Engineer: The target is a KTSC domain-containing protein from a Caulobacteraceae bacterium, or possibly one domain of it: MTDPKRVLENRASSSYIAEYSAPKIELADLDKLQQLRHLNLNKKIETKLQEIKKEYDELVELNDWNNFVDTFECRVECEVGQTYYLYEDISEDVRQFYPNGRKFLSIVHPDEFRIKYKYHGASKINSFGFFEKYN

The binder is a nanobody of 119 residues, starting from this sequence: QVQLQESGGGLVQAGGSLRLSCAASGTTFRLNGWGWYRQAPGKQREWVAGISRGGRTEYADFVKGRFTISRDNAKNTVFLQMNSLKPEDTAVYYCNRGGFPPGEALGPWGKGTQVTVSS

Backbone model:
Amino acid sequence: MTDPKRVLENRASSSYIAEYSAPKIELADLDKLQQLRHLNLNKKIETKLQEIKKEYDELVELNDWNNFVDTFECRVECEVGQTYYLYEDISEDVRQFYPNGRKFLSIVHPDEFRIKYKYHGASKINSFGFFEKYN
Amino acid sequence: QVQLQESGGGLVQAGGSLRLSCAASGTTFRLNGWGWYRQAPGKQREWVAGISRGGRTEYADFVKGRFTISRDNAKNTVFLQMNSLKPEDTAVYYCNRGGFPPGEALGPWGKGTQVTVSS
Repeated sequence: MTDPKRVLENRASSSYIAEYSAPKIELADLDKLQQLRHLNLNKKIETKLQEIKKEYDELVELNDWNNFVDTFECRVECEVGQTYYLYEDISEDVRQFYPNGRKFLSIVHPDEFRIKYKYHGASKINSFGFFEKYN
Repeated sequence: QVQLQESGGGLVQAGGSLRLSCAASGTTFRLNGWGWYRQAPGKQREWVAGISRGGRTEYADFVKGRFTISRDNAKNTVFLQMNSLKPEDTAVYYCNRGGFPPGEALGPWGKGTQVTVSS
């Protein structure tokens, strides 16, 4: 009357047994997949935020560089694609009239000056009109 | 060659406002800093305000808070908004390249525009 083995031995319902086991395995697998998806999505979001932060920092650096270059006198017309070298004359004579020295752009390479100016690097004007650090 | 055309001057009562314009040609306007200068009769020309290529501004102490320099690269024009004008602001006003940082102007002067402030 109560033979559970005959019920379990009825393999015509093997899809039922597989569905019973499969739903339980399937539920645990789905929960695990949802947890992994949330973790992977969070990692992708964090990676994207780091990329945006890097790009933001690069733009800030470009802006800071252009603000710095803007403090240098350019005694000739500035031209796209031209390399300019940044110098500061801190000699005693200049400081009498310019307490912080006199900063200027030149097309003359630092190796070509006999007089030692303080050298702040090189810059090139790109097609958008921004100074980029050169080297 | 660089050509500078200042305009917008005139006679105004003390406390009034004027907006000066300077149209520039013969130069790559957007790649230069620009400045406003003024010269009263019997006085040396003096720097008033400057604007960098990137839009940073500097002002002489005697105009700070009253004057605003601006630029329009599409129109090759630099402006000076002058508010709360005083009789001591009476002068011929000039624009030129190189007014940022404060220092020497970098080219020939235009005719300027007369600003007269009556008490």

Where does it sit?

Analyst: Along a stretch running from helix into loop, with the target's acidic D70 and E77 near either end. Numbering is sequential along each chain, not by an antibody scheme. All structures and binding changes here are computational predictions, not experimental observations.

Engineer: Call the best design so far the baseline. In the first trial, does the binder mutation S52V bring stronger binding?

Analyst: No, predicted binding weakens. S52, in CDR2, hydrogen bonds to the target's D70 and rests against it. Valine has no hydroxyl, which may be the problem, but the variant cannot be placed reliably enough to show its contacts.

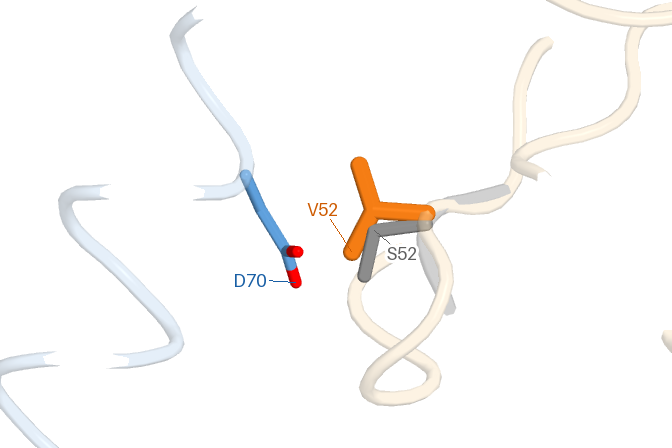
S52V beside target D70, with the old side chain gray, the new one orange and target residues blue. Each close-up shows one of several predicted models, with close polar atoms joined by dashes; only those that persist from model to model count as bonds in the text.

Engineer: Does R53K, next door in CDR2, hurt or help?

Analyst: It hurts predicted binding. R53 forms a salt bridge with target D70 and lies against F131. The lysine variant's position is uncertain, but since it keeps the charge, arginine's reach or flat guanidinium group probably matters.

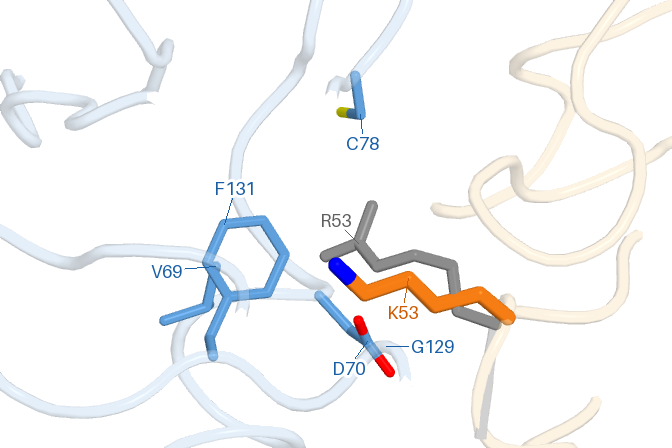
R53K with target V69, D70, C78, G129 and F131.

Engineer: True or false: L31M with R56F binds about as well as the baseline.

Analyst: False; it is predicted to bind worse. L31, in CDR1, touches target C78 and G129, while R56, in CDR2, leans on target N67 and hydrogen bonds to its backbone. No dependable arrangement emerges, and neither mutation can be blamed alone.

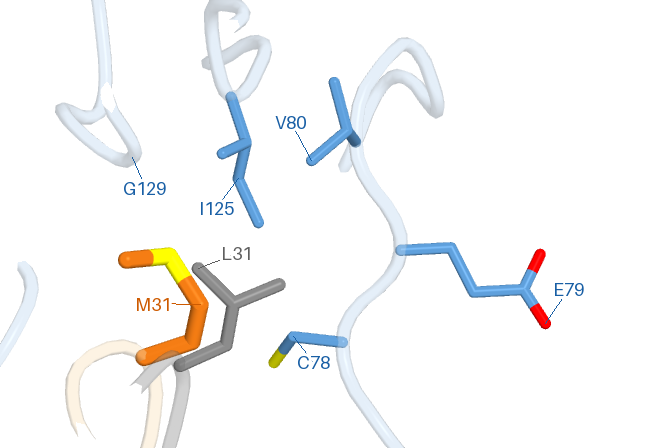
L31M among target C78, E79, V80, I125 and G129.

Engineer: Does L31I by itself strengthen binding?

Analyst: No, modelled binding weakens, and the new contacts are unclear. Isoleucine is similarly hydrophobic but branches nearer the backbone, so the fit against target C78 and G129 may depend on shape.

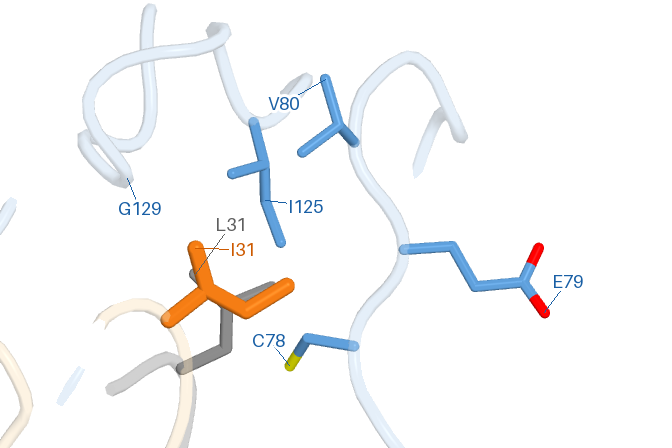
L31I among target C78, E79, V80, I125 and G129.

Engineer: And L31D, does that help or hurt?

Analyst: It hurts in the prediction, which yields no trustworthy pose. Aspartate plausibly gives up leucine's nonpolar packing while bringing negative charge near the target's E77 and E79.

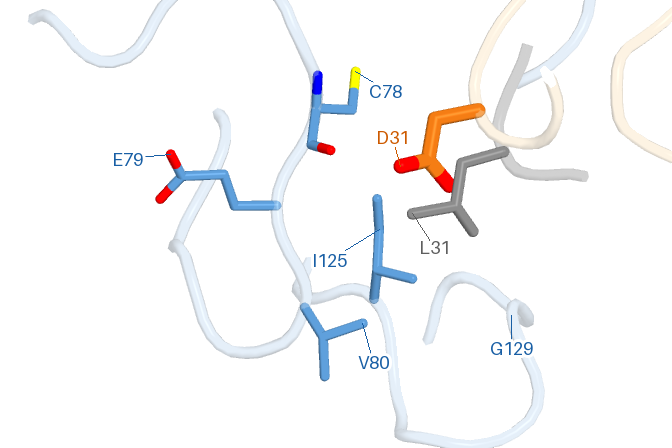
L31D among target C78, E79, V80, I125 and G129.

Engineer: Suppose I claim R56Y binds about as well as the baseline.

Analyst: False; computed binding is worse. Tyrosine may fail to reproduce arginine's hydrogen bond to the backbone of target N67, but with the binder's placement unsettled, the contacts cannot say.

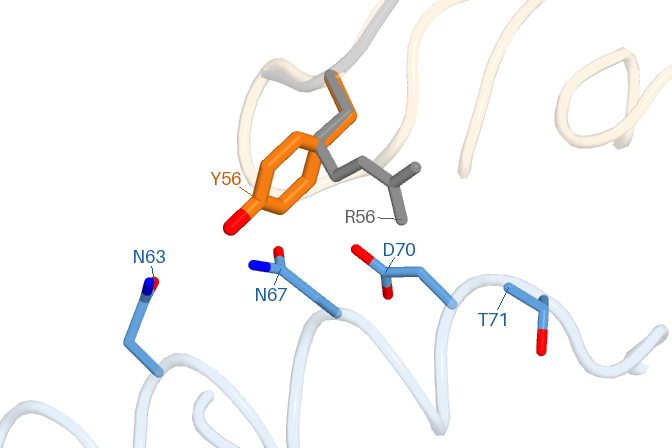
R56Y near target N63, N67, D70 and T71.

Engineer: Does S52L give stronger binding?

Analyst: No, it is expected to weaken, so the starting design remains the baseline. The pose is again uncertain. Like valine, leucine cannot supply serine's hydrogen bond to target D70, and it needs more room.

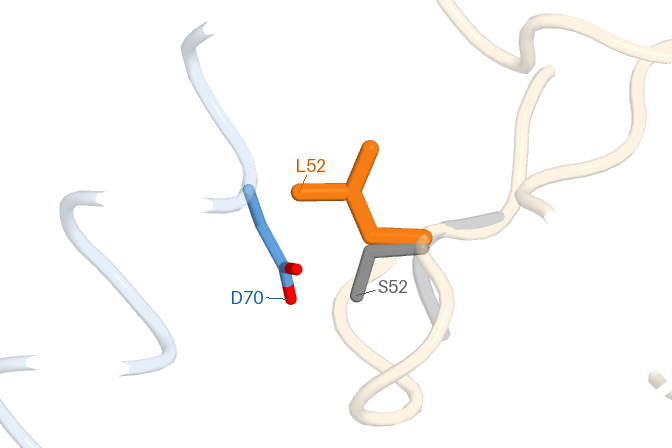
S52L beside target D70.

Engineer: The next trial pairs N32H in CDR1 with G98N in CDR3. Does that hurt or help?

Analyst: It helps predicted binding, and both mutations enter the baseline. N32 only grazes target E77, whereas H32 packs against E77 and C78, hydrogen bonding to E77 and the C78 backbone. G98 has no lasting contact, but N98 hydrogen bonds to the backbone of target C74. The binder's L106 also gains contact with target V76. Either mutation, or both, could account for the gain.

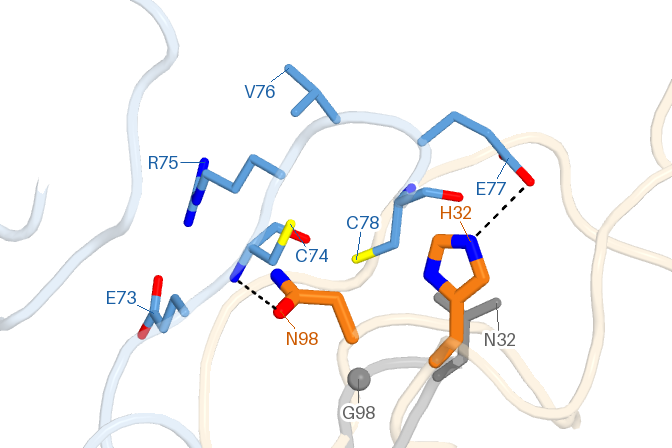
N32H and G98N along target residues E73 through C78.

Engineer: True or false: adding N98S leaves binding about equal to this new baseline.

Analyst: False; predicted binding is far worse, with no reliable placement. Serine may be too short to reach the backbone of target C74, which suggests that the asparagine matters in this design.

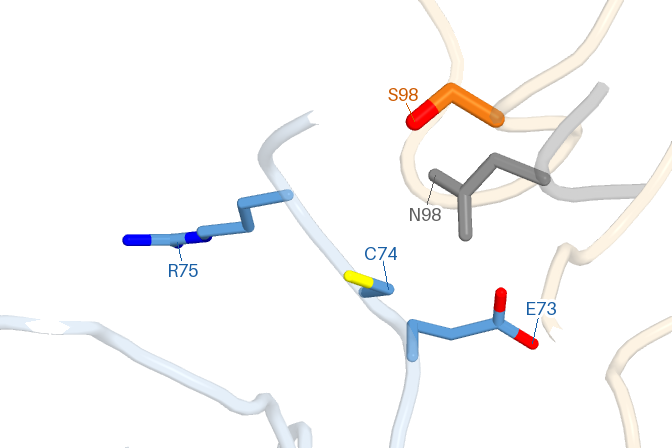
N98S near target E73, C74 and R75.

Engineer: Does E104N, also in CDR3, bring stronger binding?

Analyst: No; modelled binding roughly matches the baseline, which keeps E104. Although it forms a salt bridge with target R75 in the starting design, it has no persistent contact in the current one, and neither does asparagine. There seems to be little to lose.

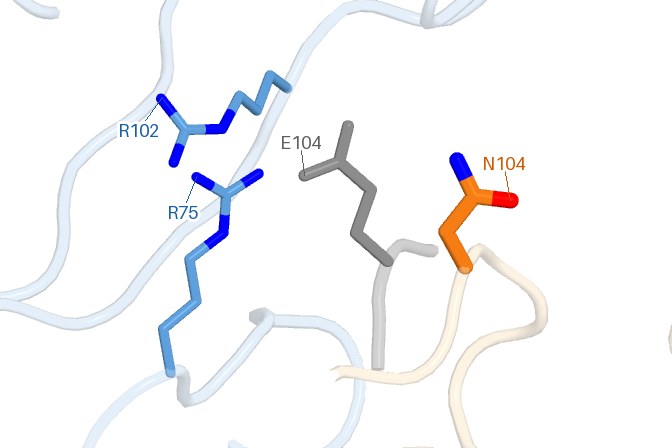
E104N with target R75 and R102.

Engineer: Does S52R help or hurt?

Analyst: It hurts computed binding. Arginine might seem a natural partner for target D70, yet no convincing pose results. Together with valine and leucine, this suggests that serine's small size suits its close contact with D70.

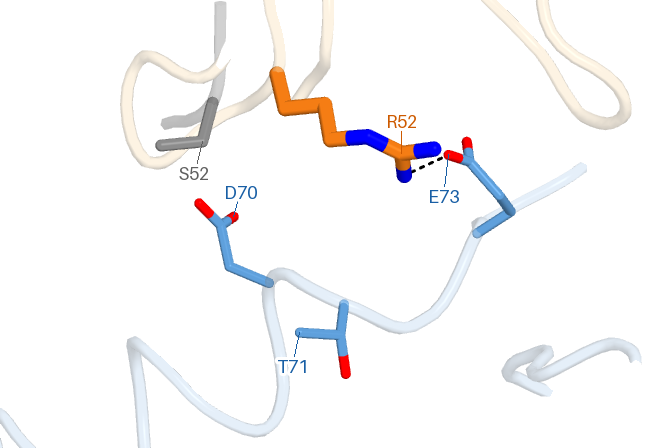
S52R near target D70, T71 and E73.

Engineer: My claim is that P101R binds about as well as the baseline.

Analyst: False; the prediction is worse. P101, in CDR3, lies against target T71, F72 and E73, while arginine keeps only T71. The ring probably provides a compact packing surface and may also steady the loop.

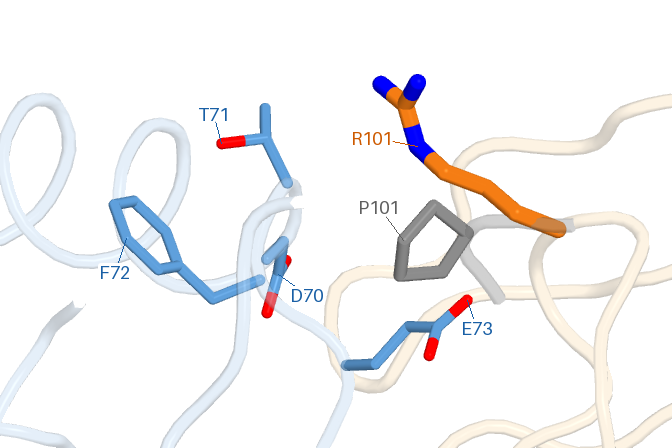
P101R beside target D70, T71, F72 and E73.

Engineer: Does S52L combined with R97Q strengthen binding?

Analyst: No, predicted binding falls sharply, and the binder's position becomes uncertain. The pair removes both the hydroxyl that bonds to target D70 and the CDR3 charge that pairs with target E77. S52L is already unfavorable in the starting design, so R97Q's share is unknown.

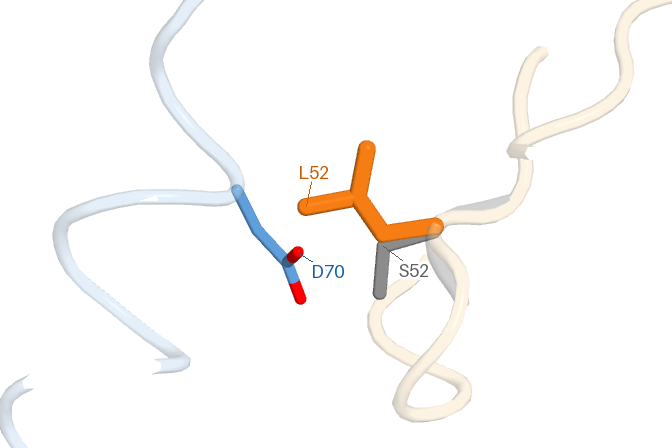
S52L next to target D70.

Engineer: Say whether T28N, in CDR1, hurts or helps.

Analyst: It helps modelled binding and joins the baseline. By this stage T28 only brushes target E77. N28 hydrogen bonds to E77 through both its backbone and its side chain, and also bonds to the backbone of C78. The amide's longer reach likely suits this polar loop.

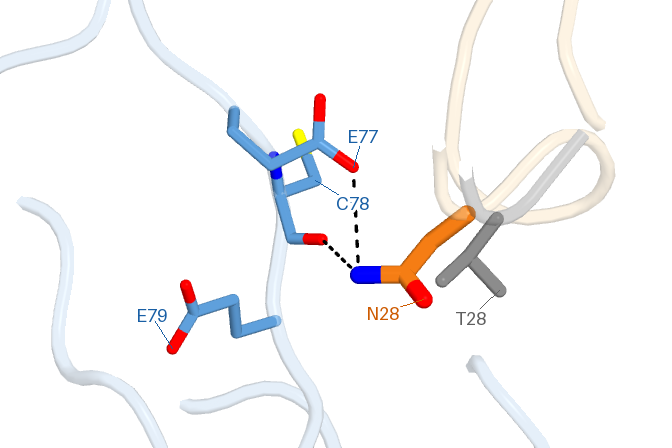
T28N beside target E77, C78 and E79.

Engineer: True or false: on this baseline, S52V leaves binding about the same.

Analyst: False; it is predicted to bind far worse, again without a dependable pose. The added contacts elsewhere apparently cannot make up for replacing the serine that bonds to target D70.

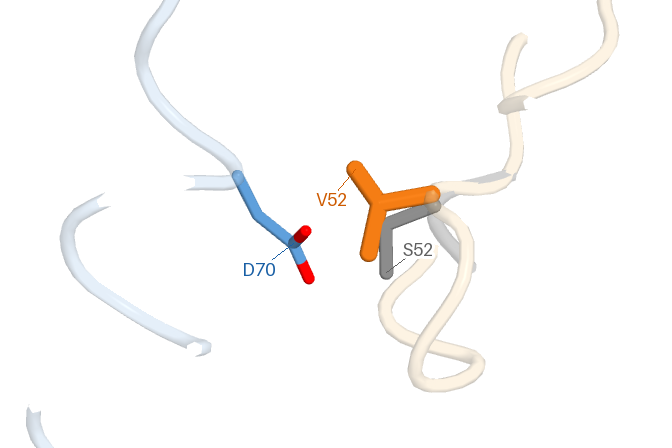
S52V next to target D70.

Engineer: Do T27V and R56K together bring stronger binding?

Analyst: No, computed binding is much weaker. T27, in CDR1, hydrogen bonds to target E77, which valine's side chain cannot do. R56 now has a salt bridge to target D70 alongside its N67 contacts, and lysine keeps the charge with a different geometry. The variant's contacts are unresolved, and the two effects cannot be separated.

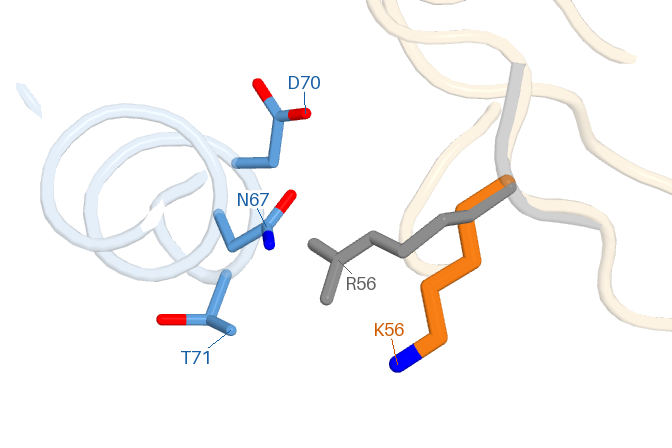
R56K near target N67, D70 and T71.

Engineer: Does R56W hurt or help?

Analyst: Neither; predicted binding is about the same, and R56 stays. Tryptophan loses the salt bridge to target D70 and the bond to the N67 backbone, but still rests on N67 and makes another hydrogen bond to it. Charge here seems dispensable. The contacts don't explain why tyrosine fares worse, though that trial uses an earlier baseline.

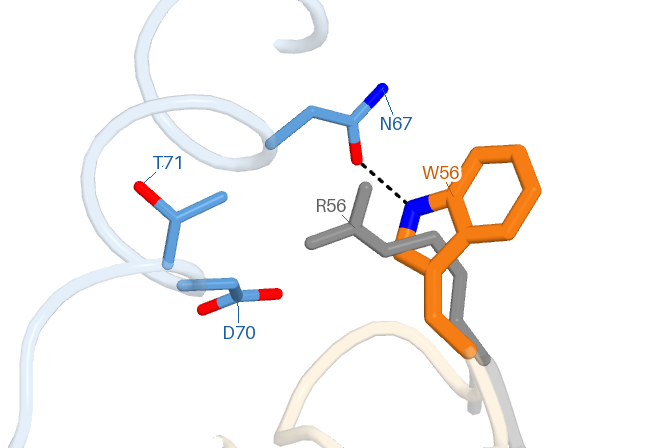
R56W near target N67, D70 and T71.

Engineer: True or false: G33W, in CDR1, binds about as well as the baseline.

Analyst: False; it is predicted to bind better and is kept. Glycine makes no consistent contact, whereas tryptophan spreads across target T71, F72 and E73 and hydrogen bonds to the D70 backbone. The binder's R53 gains packing against D70, a bond to it from its own backbone, and a bond to the F72 backbone. In exchange, binder S52 and F100 stop packing against D70, and N98 loses its bond to C74. The broad ring seems to fill unused space and shift the fit around it.

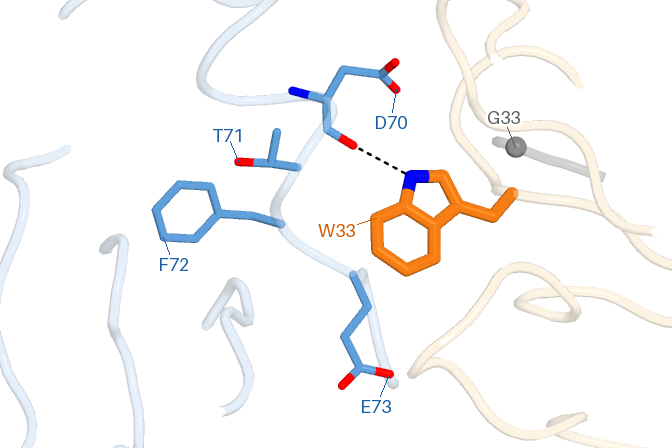
G33W beside target D70, T71, F72 and E73.

Engineer: Which design comes out best overall?

Analyst: The one carrying T28N, N32H, G33W and G98N. Its predicted binding is far better than the starting design's, although confidence in the modelled interface is only moderate. Its sequence is: QVQLQESGGGLVQAGGSLRLSCAASGTNFRLHWWGWYRQAPGKQREWVAGISRGGRTEYADFVKGRFTISRDNAKNTVFLQMNSLKPEDTAVYYCNRNGFPPGEALGPWGKGTQVTVSS

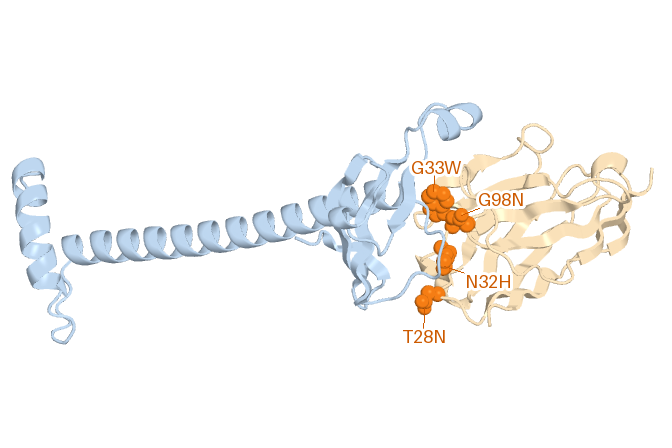
The whole final complex, with the target pale blue, the binder pale orange and side chains that differ from the start as orange spheres.

Engineer: So what does this target want from a binder?

Analyst: The predictions favor hydrogen bond donors and well-placed positive charges around the target's D70 and E77. On the binder, T27, N28 and H32 hydrogen bond to E77 and R97 forms a salt bridge with it, while N28 and H32 also reach the target's C78 backbone. At D70, the favored partners are a small hydroxyl at binder position 52 and arginine at 53, supported by the G54 backbone and R56. Tryptophan also serves at 56, at least before G33W is added.

Around those anchors, they favor leucine at 31 against target C78, E79, I125 and G129, and a broad aromatic ring at 33 over T71 through E73. Asparagine is preferred to serine at 98, and ends up bonded to target E73. The binder's P102 meets target Y98 and R102, and its L106 rests on R75.

The changes to avoid, by these predictions, are larger side chains at 52, isoleucine or aspartate at 31, lysine at 53, tyrosine at 56 and arginine at 101. Positive charge alone does not appear to satisfy this acidic site: the side chain also needs the size and shape to meet its partner.